# Side-chain changes in a minibinder against ATP synthase subunit delta

The target is bacterial ATP synthase subunit delta.

Target sequence: MGGVKDKNCELVAKRWALALMELAQEDDNISKEDILDDLREIAQTIDSSEELSNVINNPSVSTEEKQVVLCKLFQNSIMPIVYNFLFVLNLRKRVGIVSDIAIEFEKELNRIKNIAHINVVSAIELNDERKEDIKTKIAEKLNKDIVVEWGVDEDIIAGLIFKIDELVIDNSIKHKLEDLSKEIIKG

Starting binder sequence: QPEDEKALEAFLEAAGMSKKEFLKFAEDFSKEMGIPFDSFMSKLINFMKNGDPKTAAKLFKILKK

Predicted complex (target, then binder):
Amino acid sequence: MGGVKDKNCELVAKRWALALMELAQEDDNISKEDILDDLREIAQTIDSSEELSNVINNPSVSTEEKQVVLCKLFQNSIMPIVYNFLFVLNLRKRVGIVSDIAIEFEKELNRIKNIAHINVVSAIELNDERKEDIKTKIAEKLNKDIVVEWGVDEDIIAGLIFKIDELVIDNSIKHKLEDLSKEIIKG
Amino acid sequence: QPEDEKALEAFLEAAGMSKKEFLKFAEDFSKEMGIPFDSFMSKLINFMKNGDPKTAAKLFKILKK
């Protein structure tokens, strides 16, 4: 693998992987890990057979002929979303980069897993400047990318309430957020 | 065929397309790619029926780009 070609493959593969991830995120019933497993199965099946790899990468083999092969191999062994993705990929003549797509999908999955989901509830509506300042301080304290959901609860007597997504997972994170809340109130 | 029509209707609603727009795309794409239209349409119907038509519609947007 070399310079400009590898970079172009990576960029194209990333666009496909992000599109697939976006679809996966819209439906909570779809396992992103299972999608990755299916992408890897496709890539491994193709790469393990020199004959199959040559067919997939041969521009003289029609899209229709390739689709027949892909249907026989994968239609009943992988998730419908992944099979439908493979169908579209073939129509765009990009099946040959499915291994690179799997790599980029894994990178995005790892990135998403490292995002902390923070719920910040305040006594009054915060302006955008205050929201951005608080968001920056939380991200720095956690050393993570974050997504913040803002809420207002007029029954709060004082201070900010921090909540990580749907769970309080780690006492050290909870403690850090409590300390940050006190710092913000003082400042 | 009733299952095919239901799948197509759900797909078109999710894609925000009329049936006329869809058929024109399918004709233009099959001509451009050298795929027989009837064969391509059959594969598109199976694509719409595989899993969820709403997900298929979103994947189809990638194809239109």
């Amino acid at each position: 693998m070399g310079g400009v070609k590898d970079k172009n493959c990576e960029l194209v593969a990333k666009r496909w992987a992000l599109a697939l991830m976006e679809l996966a995120q819209e439906d909570d019933n779809i396992s992103k890990e299972d999608i990755l497993d299916d992408l890897r199965e496709i890539a491994q099946t193709i790469d393990s057979s020199e004959e199959l790899s040559n067919v997939i990468n041969n521009p003289s083999v029609s899209t229709e002929e390739k689709q027949v092969v892909l249907c026989k191999l994968f239609q009943n062994s992988i998730m419908p979303i992944v099979y439908n993705f493979l169908f579209v990929l073939n129509l765009r003549k990009r099946v040959g980069i499915v291994s690179d797509i799997a790599i980029e999908f894994e990178k995005e999955l790892n990135r998403i897993k490292n995002i902390a989901h923070i719920n910040v509830v305040s006594a009054i509506e915060l302006n955008d400047e205050r929201k951005e300042d608080i968001k920056t301080k939380i991200a720095e304290k956690l050393n993570k990318d974050i997504v913040v959901e803002w809420g207002v609860d007029e029954d709060i007597i004082a201070g900010l309430i921090f909540k990580i997504d749907e769970l309080v997972i780690d006492n050290s994170i909870k403690h850090k957020l409590e300390d940050l809340s006190k710092e913000i109130i003082k400042g | 065929q009733p299952e095919d029509e239901k799948a197509l209707e759900a797909f078109l609603e999710a894609a925000g397309m009329s049936k006329k727009e869809f058929l024109k795309f399918a004709e233009d794409f099959s001509k451009e790619m050298g795929i027989p239209f009837d064969s391509f349409m059959s594969k598109l119907i199976n694509f719409m029926k595989n899993g969820d038509p709403k997900t298929a519609a979103k994947l189809f947007k990638i194809l239109k780009k």

All structures and binding effects described here are computed predictions, and none is an experimental measurement.

## K58H

Would the K58H candidate bind better or worse than its parent, the starting binder? Far worse, by prediction. In the binder's fourth helix, K58 lies against target L23 and E26 and forms a salt bridge with E26. With histidine, no reliable bound structure emerges. Being shorter and mostly uncharged, histidine probably cannot maintain that pairing.

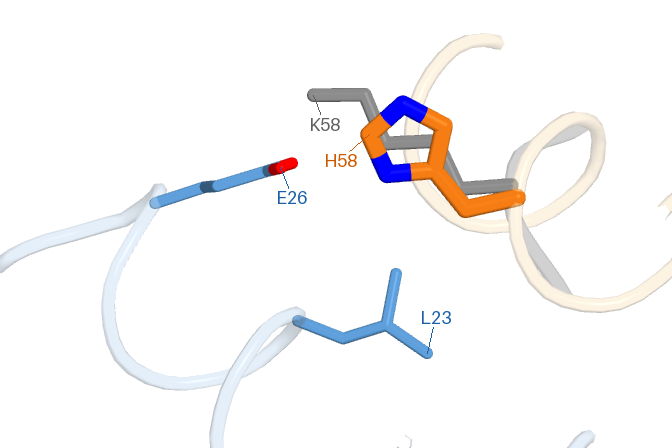
K58H beside target L23 and E26, with the old side chain in gray, the new one in orange and target residues in blue. These views use one predicted model apiece and draw its polar contacts as dashes; the text follows the consensus of the predictions, so the two can differ.

## G51N

Is predicted binding lower or higher after G51N? Lower, so the parent stays. This loop glycine only grazes target P80, whereas asparagine hydrogen-bonds to target N84, already a partner of binder N50. Binder F29 and M33 gain contacts, but L44 leaves target F87, and F47 loses its backbone hydrogen bond to target N84 and its packing against V88. In this parent, the new bond may not repay the rearrangement.

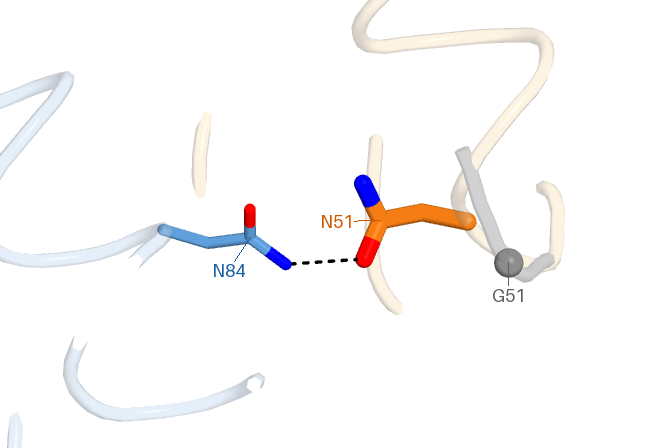
G51N near target N84, with the old binder laid onto the new pose.

## F47H

Is F47H a gain, a loss or neutral for binding? A large predicted loss. F47, in the binder's third helix, rests against target N84, F87 and V88, and the histidine candidate cannot be placed with confidence. A smaller, polar ring is likely a poor match for this mostly hydrophobic patch.

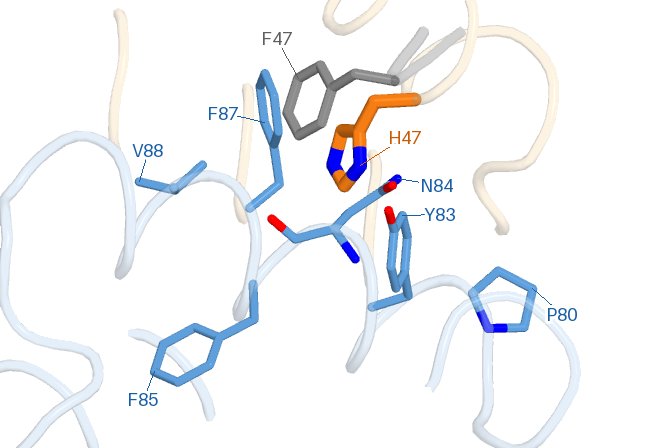
F47H laid onto the parent's pose, with target P80, Y83, N84, F85, F87 and V88.

## F47L

Would F47L bind better or worse than the parent? The prediction is far worse, again with no dependable bound arrangement. Leucine is hydrophobic but lacks phenylalanine's broad, flat face. Together with the histidine result, this suggests that the surface around target F87 needs both size and nonpolar character.

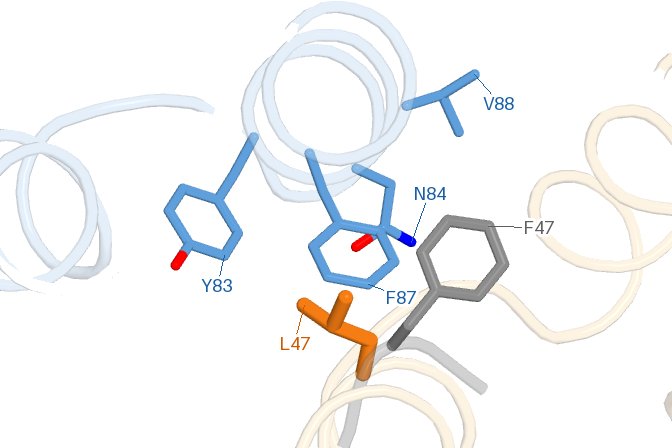
F47L laid onto the parent's pose, with target Y83, N84, F87 and V88.

## L63H

Does L63H lower or raise predicted binding? It lowers it sharply. Near the end of the binder's fourth helix, L63 sits against target L91 and R92 and makes a backbone hydrogen bond to R92. The candidate's position on the target is uncertain, but a rigid, polar ring plausibly fits badly where leucine meets hydrocarbon.

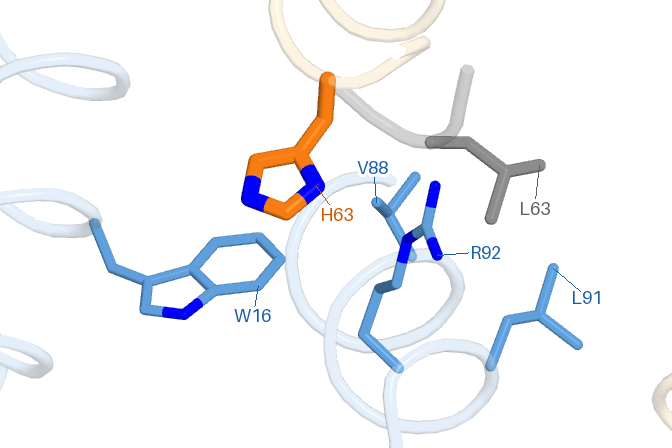
L63H laid onto the parent's pose, with target W16, V88, L91 and R92.

## L44M

Should we call L44M a gain, a loss or neutral? A predicted gain, and this candidate becomes the parent. Both leucine and methionine reach target F87 from the third helix. Elsewhere, binder I35 now meets target T63, while binder K43 loses its salt bridge to target E64. The longer, more flexible methionine may settle more comfortably against the ring, though the contacts alone do not show why it wins.

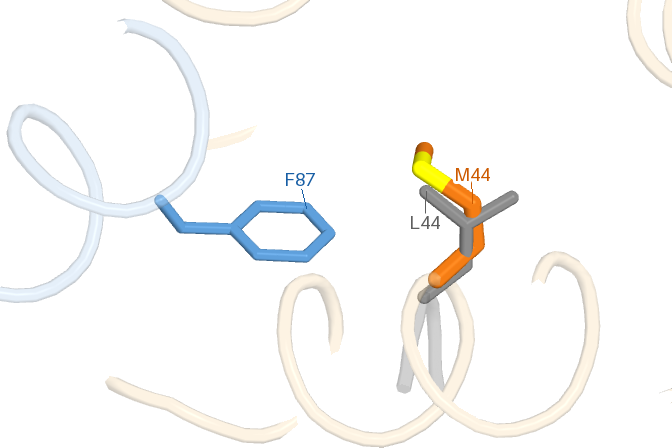
L44M beside target F87.

## K58A

Would K58A bind better or worse than the parent carrying M44? Far worse, as modelled. Alanine still touches target L23, but both the packing and the salt bridge with target E26 disappear. Since histidine also fares badly here, the likely requirement is a long side chain that carries positive charge to E26.

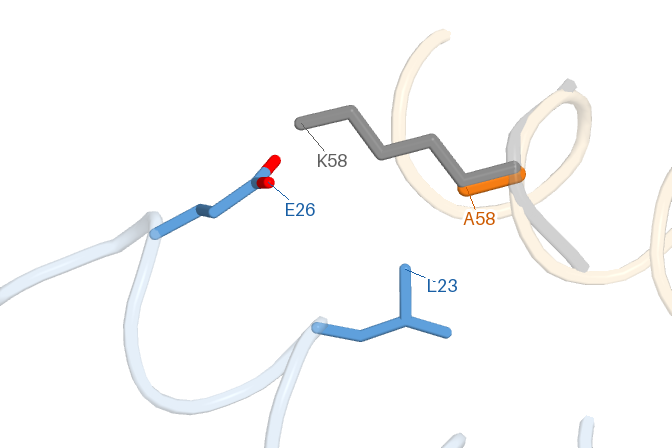
K58A with target L23 and E26.

## N50Q

Is binding expected to be lower or higher after N50Q? Much lower. At the end of the third helix, binder N50 contacts target P80 and N84, with both backbone and side-chain hydrogen bonds to N84. The glutamine candidate yields no trustworthy complex. It keeps the amide but adds a methylene group, which may spoil the hydrogen-bond geometry this parent uses.

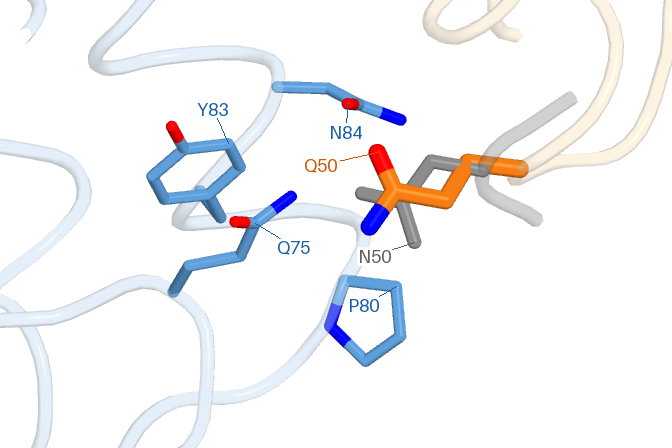
N50Q with target Q75, P80, Y83 and N84.

## F47L with M44 in place

Is F47L a gain, a loss or neutral now that the binder carries M44? A large predicted loss once more. Phenylalanine still covers target N84, F87 and V88 in the parent, and leucine again leaves the binding mode unresolved. Methionine one helical turn away apparently cannot make up for the missing ring.

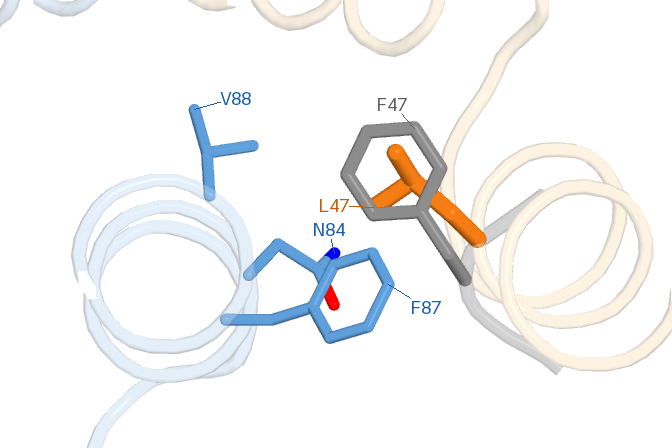
F47L with target N84, F87 and V88.

## L59H

Would the L59H candidate bind better or worse than the parent? Far worse, the prediction says. From the fourth helix, binder L59 nestles against target L23, N84 and F85. Histidine gives no convincing fit, perhaps because burying its polar nitrogens beside leucine and phenylalanine sacrifices hydrogen bonds to water.

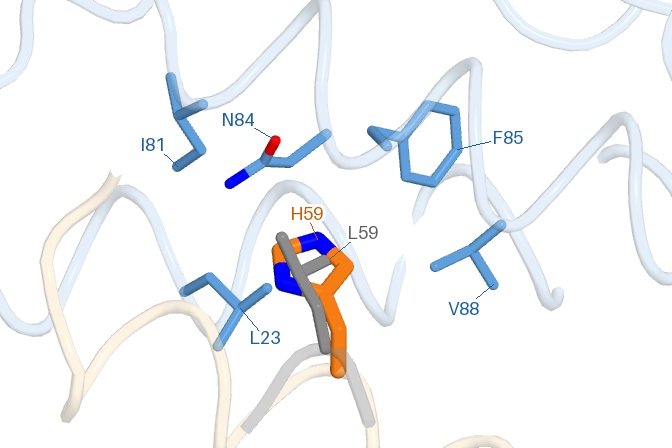
L59H laid onto the parent's pose, with target L23, I81, N84, F85 and V88.

## K43L

Is computed binding lower or higher after K43L? Higher, and L43 joins M44 in the parent. This third-helix lysine, having already lost its salt bridge, simply leans on target Q67 and F87. Leucine keeps those contacts and adds packing against target E64, probably offering a similar hydrocarbon surface without a charge to accommodate.

Other contacts shift too. Binder F29 and M33 reach target R92, and M33 gains a backbone hydrogen bond to target K93. Binder F47 loses target V88 and its backbone bond to N84, while binder N50 leaves target P80.

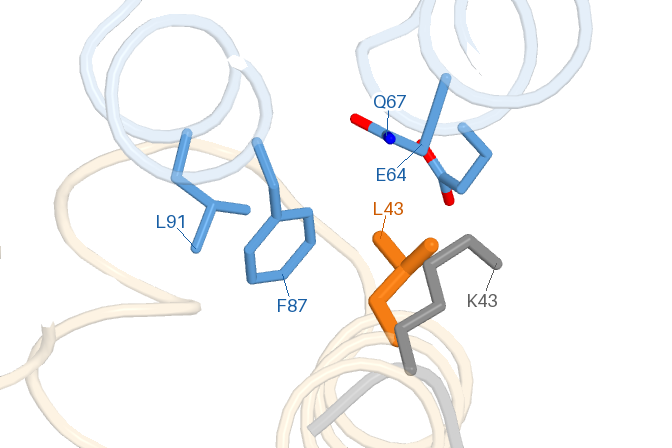
K43L with target E64, Q67, F87 and L91.

## K64R

Does K64R count as a gain, a loss or neutral? Neutral in the prediction, so the parent keeps lysine. Either residue at this fourth-helix position only brushes target R92. Exchanging one positive side chain for another at the rim of the interface seems to matter little.

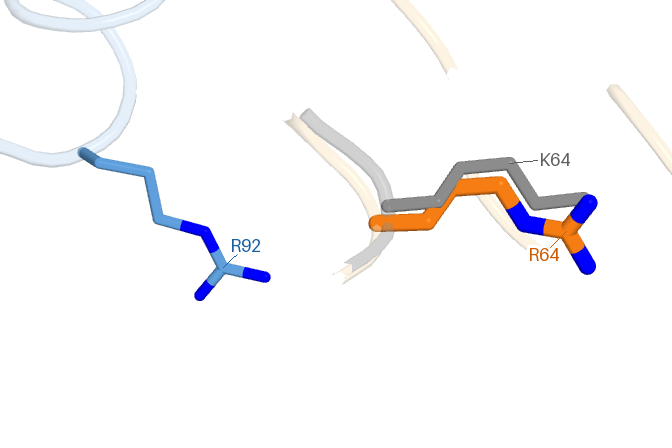
K64R beside target R92.

## L63A

Would L63A bind better or worse than the parent? Worse, by prediction. In this parent, binder L63 touches target V88 and L91. Alanine retains V88 and the backbone hydrogen bond to target R92, but falls short of L91. New packing by binder F47, N50 and T55 does not make up the difference. With the histidine result, this points to a need for nonpolar bulk at position 63.

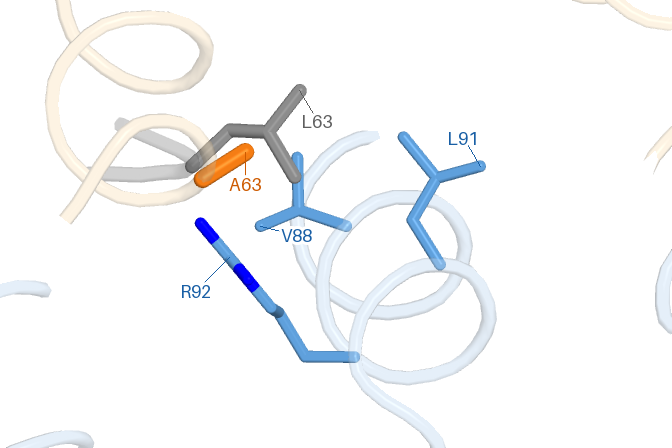
L63A with target V88, L91 and R92.

## L59F

Is modelled binding lower or higher after L59F? Higher, and F59 is carried forward with L43 and M44. Phenylalanine preserves leucine's contacts with target L23, N84 and F85 and extends to I81 and V88. A larger nonpolar side chain seems to fill this site more fully, whereas the polar ring of histidine does not suit it.

Binder I35, L43 and I62 also pick up target L91, T63 and L23, respectively. Binder K58 stops packing against target E26 but keeps its salt bridge, and binder N50 loses its side-chain hydrogen bond to target N84.

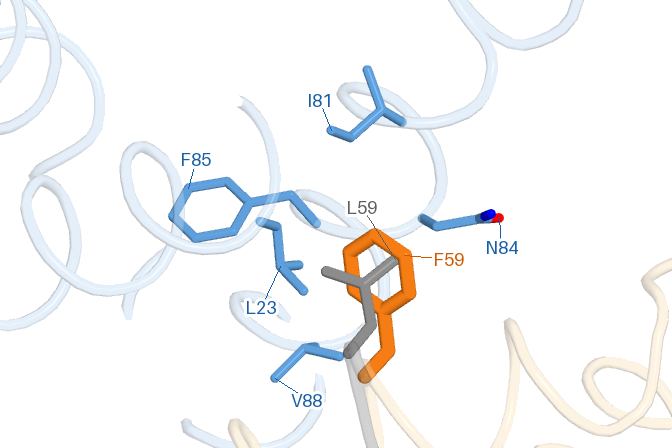
L59F with target L23, I81, N84, F85 and V88.

## M33E

Is M33E a gain, a loss or neutral? Predicted binding is about the same, so M33 stays. In the second helix, glutamate keeps methionine's packing against target R92 and its backbone hydrogen bond to target K93. It gives up packing against K93 and forms a salt bridge with R92, against which binder L63 now also rests. The charge pair may only offset the lost packing and the cost of shedding water.

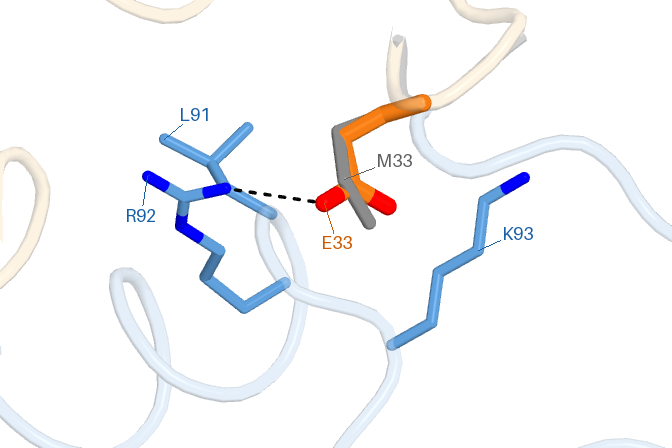
M33E with target L91, R92 and K93.

## G51N with L43, M44 and F59 in place

Is predicted binding lower or higher when G51N is made in this parent? Higher, and the mutation is kept. The loop glycine has no lasting target contact here, and asparagine adds a hydrogen bond to target N84.

The same bond forms in the starting binder, where the mutation scores as a setback, but this time no other contacts are lost. Binder N50 has also given up its side-chain bond to N84, which may leave room for N51. Which earlier mutation permits the reversal is not isolated.

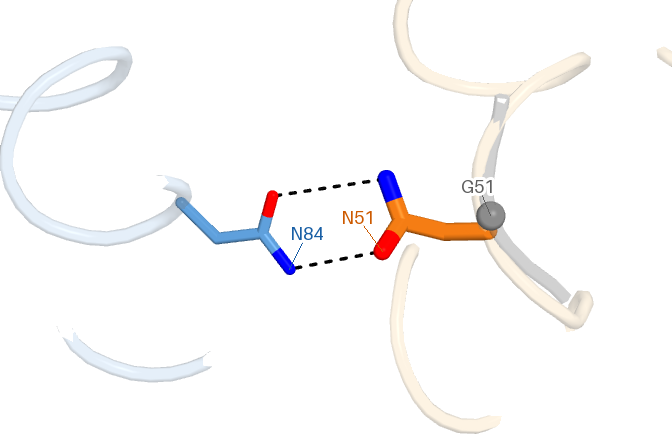
G51N beside target N84.

## What the target wants from a binder

The best candidate overall combines K43L, L44M, G51N and L59F. It is predicted to bind far better than the starting binder, and its interface is modelled with confidence.

Final binder sequence: QPEDEKALEAFLEAAGMSKKEFLKFAEDFSKEMGIPFDSFMSLMINFMKNNDPKTAAKFFKILKK

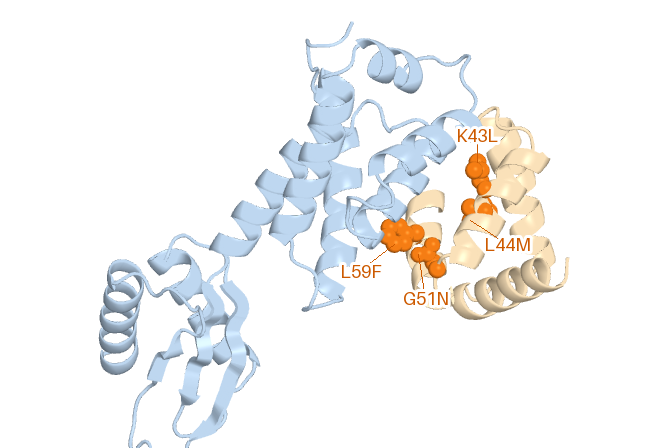
The whole final complex, with the target in pale blue, the binder in pale orange and the side chains that differ from the start as orange spheres.

The predictions favor generous nonpolar coverage of the target helix bearing I81, F85, F87, V88 and L91. On the binder, that means phenylalanine at 47 and 59, leucine at 43 and 63, and methionine at 44. Binder F29, I35, F40 and I62 extend this packing, although no candidate tests them.

Among polar contacts, the predictions favor binder K58 paired with target E26, and a binder asparagine hydrogen-bonded to target N84. N50 fills that role in the earlier parents and N51 in the final design, so the value of N51 depends on its surroundings. Glutamate at binder position 33 and arginine at 64 bring no predicted advantage.

The changes to avoid, on these predictions, are histidine at binder positions 47, 59 or 63, smaller side chains at 47 or 63, loss of the long positive side chain at 58, and lengthening N50 while it engages target N84.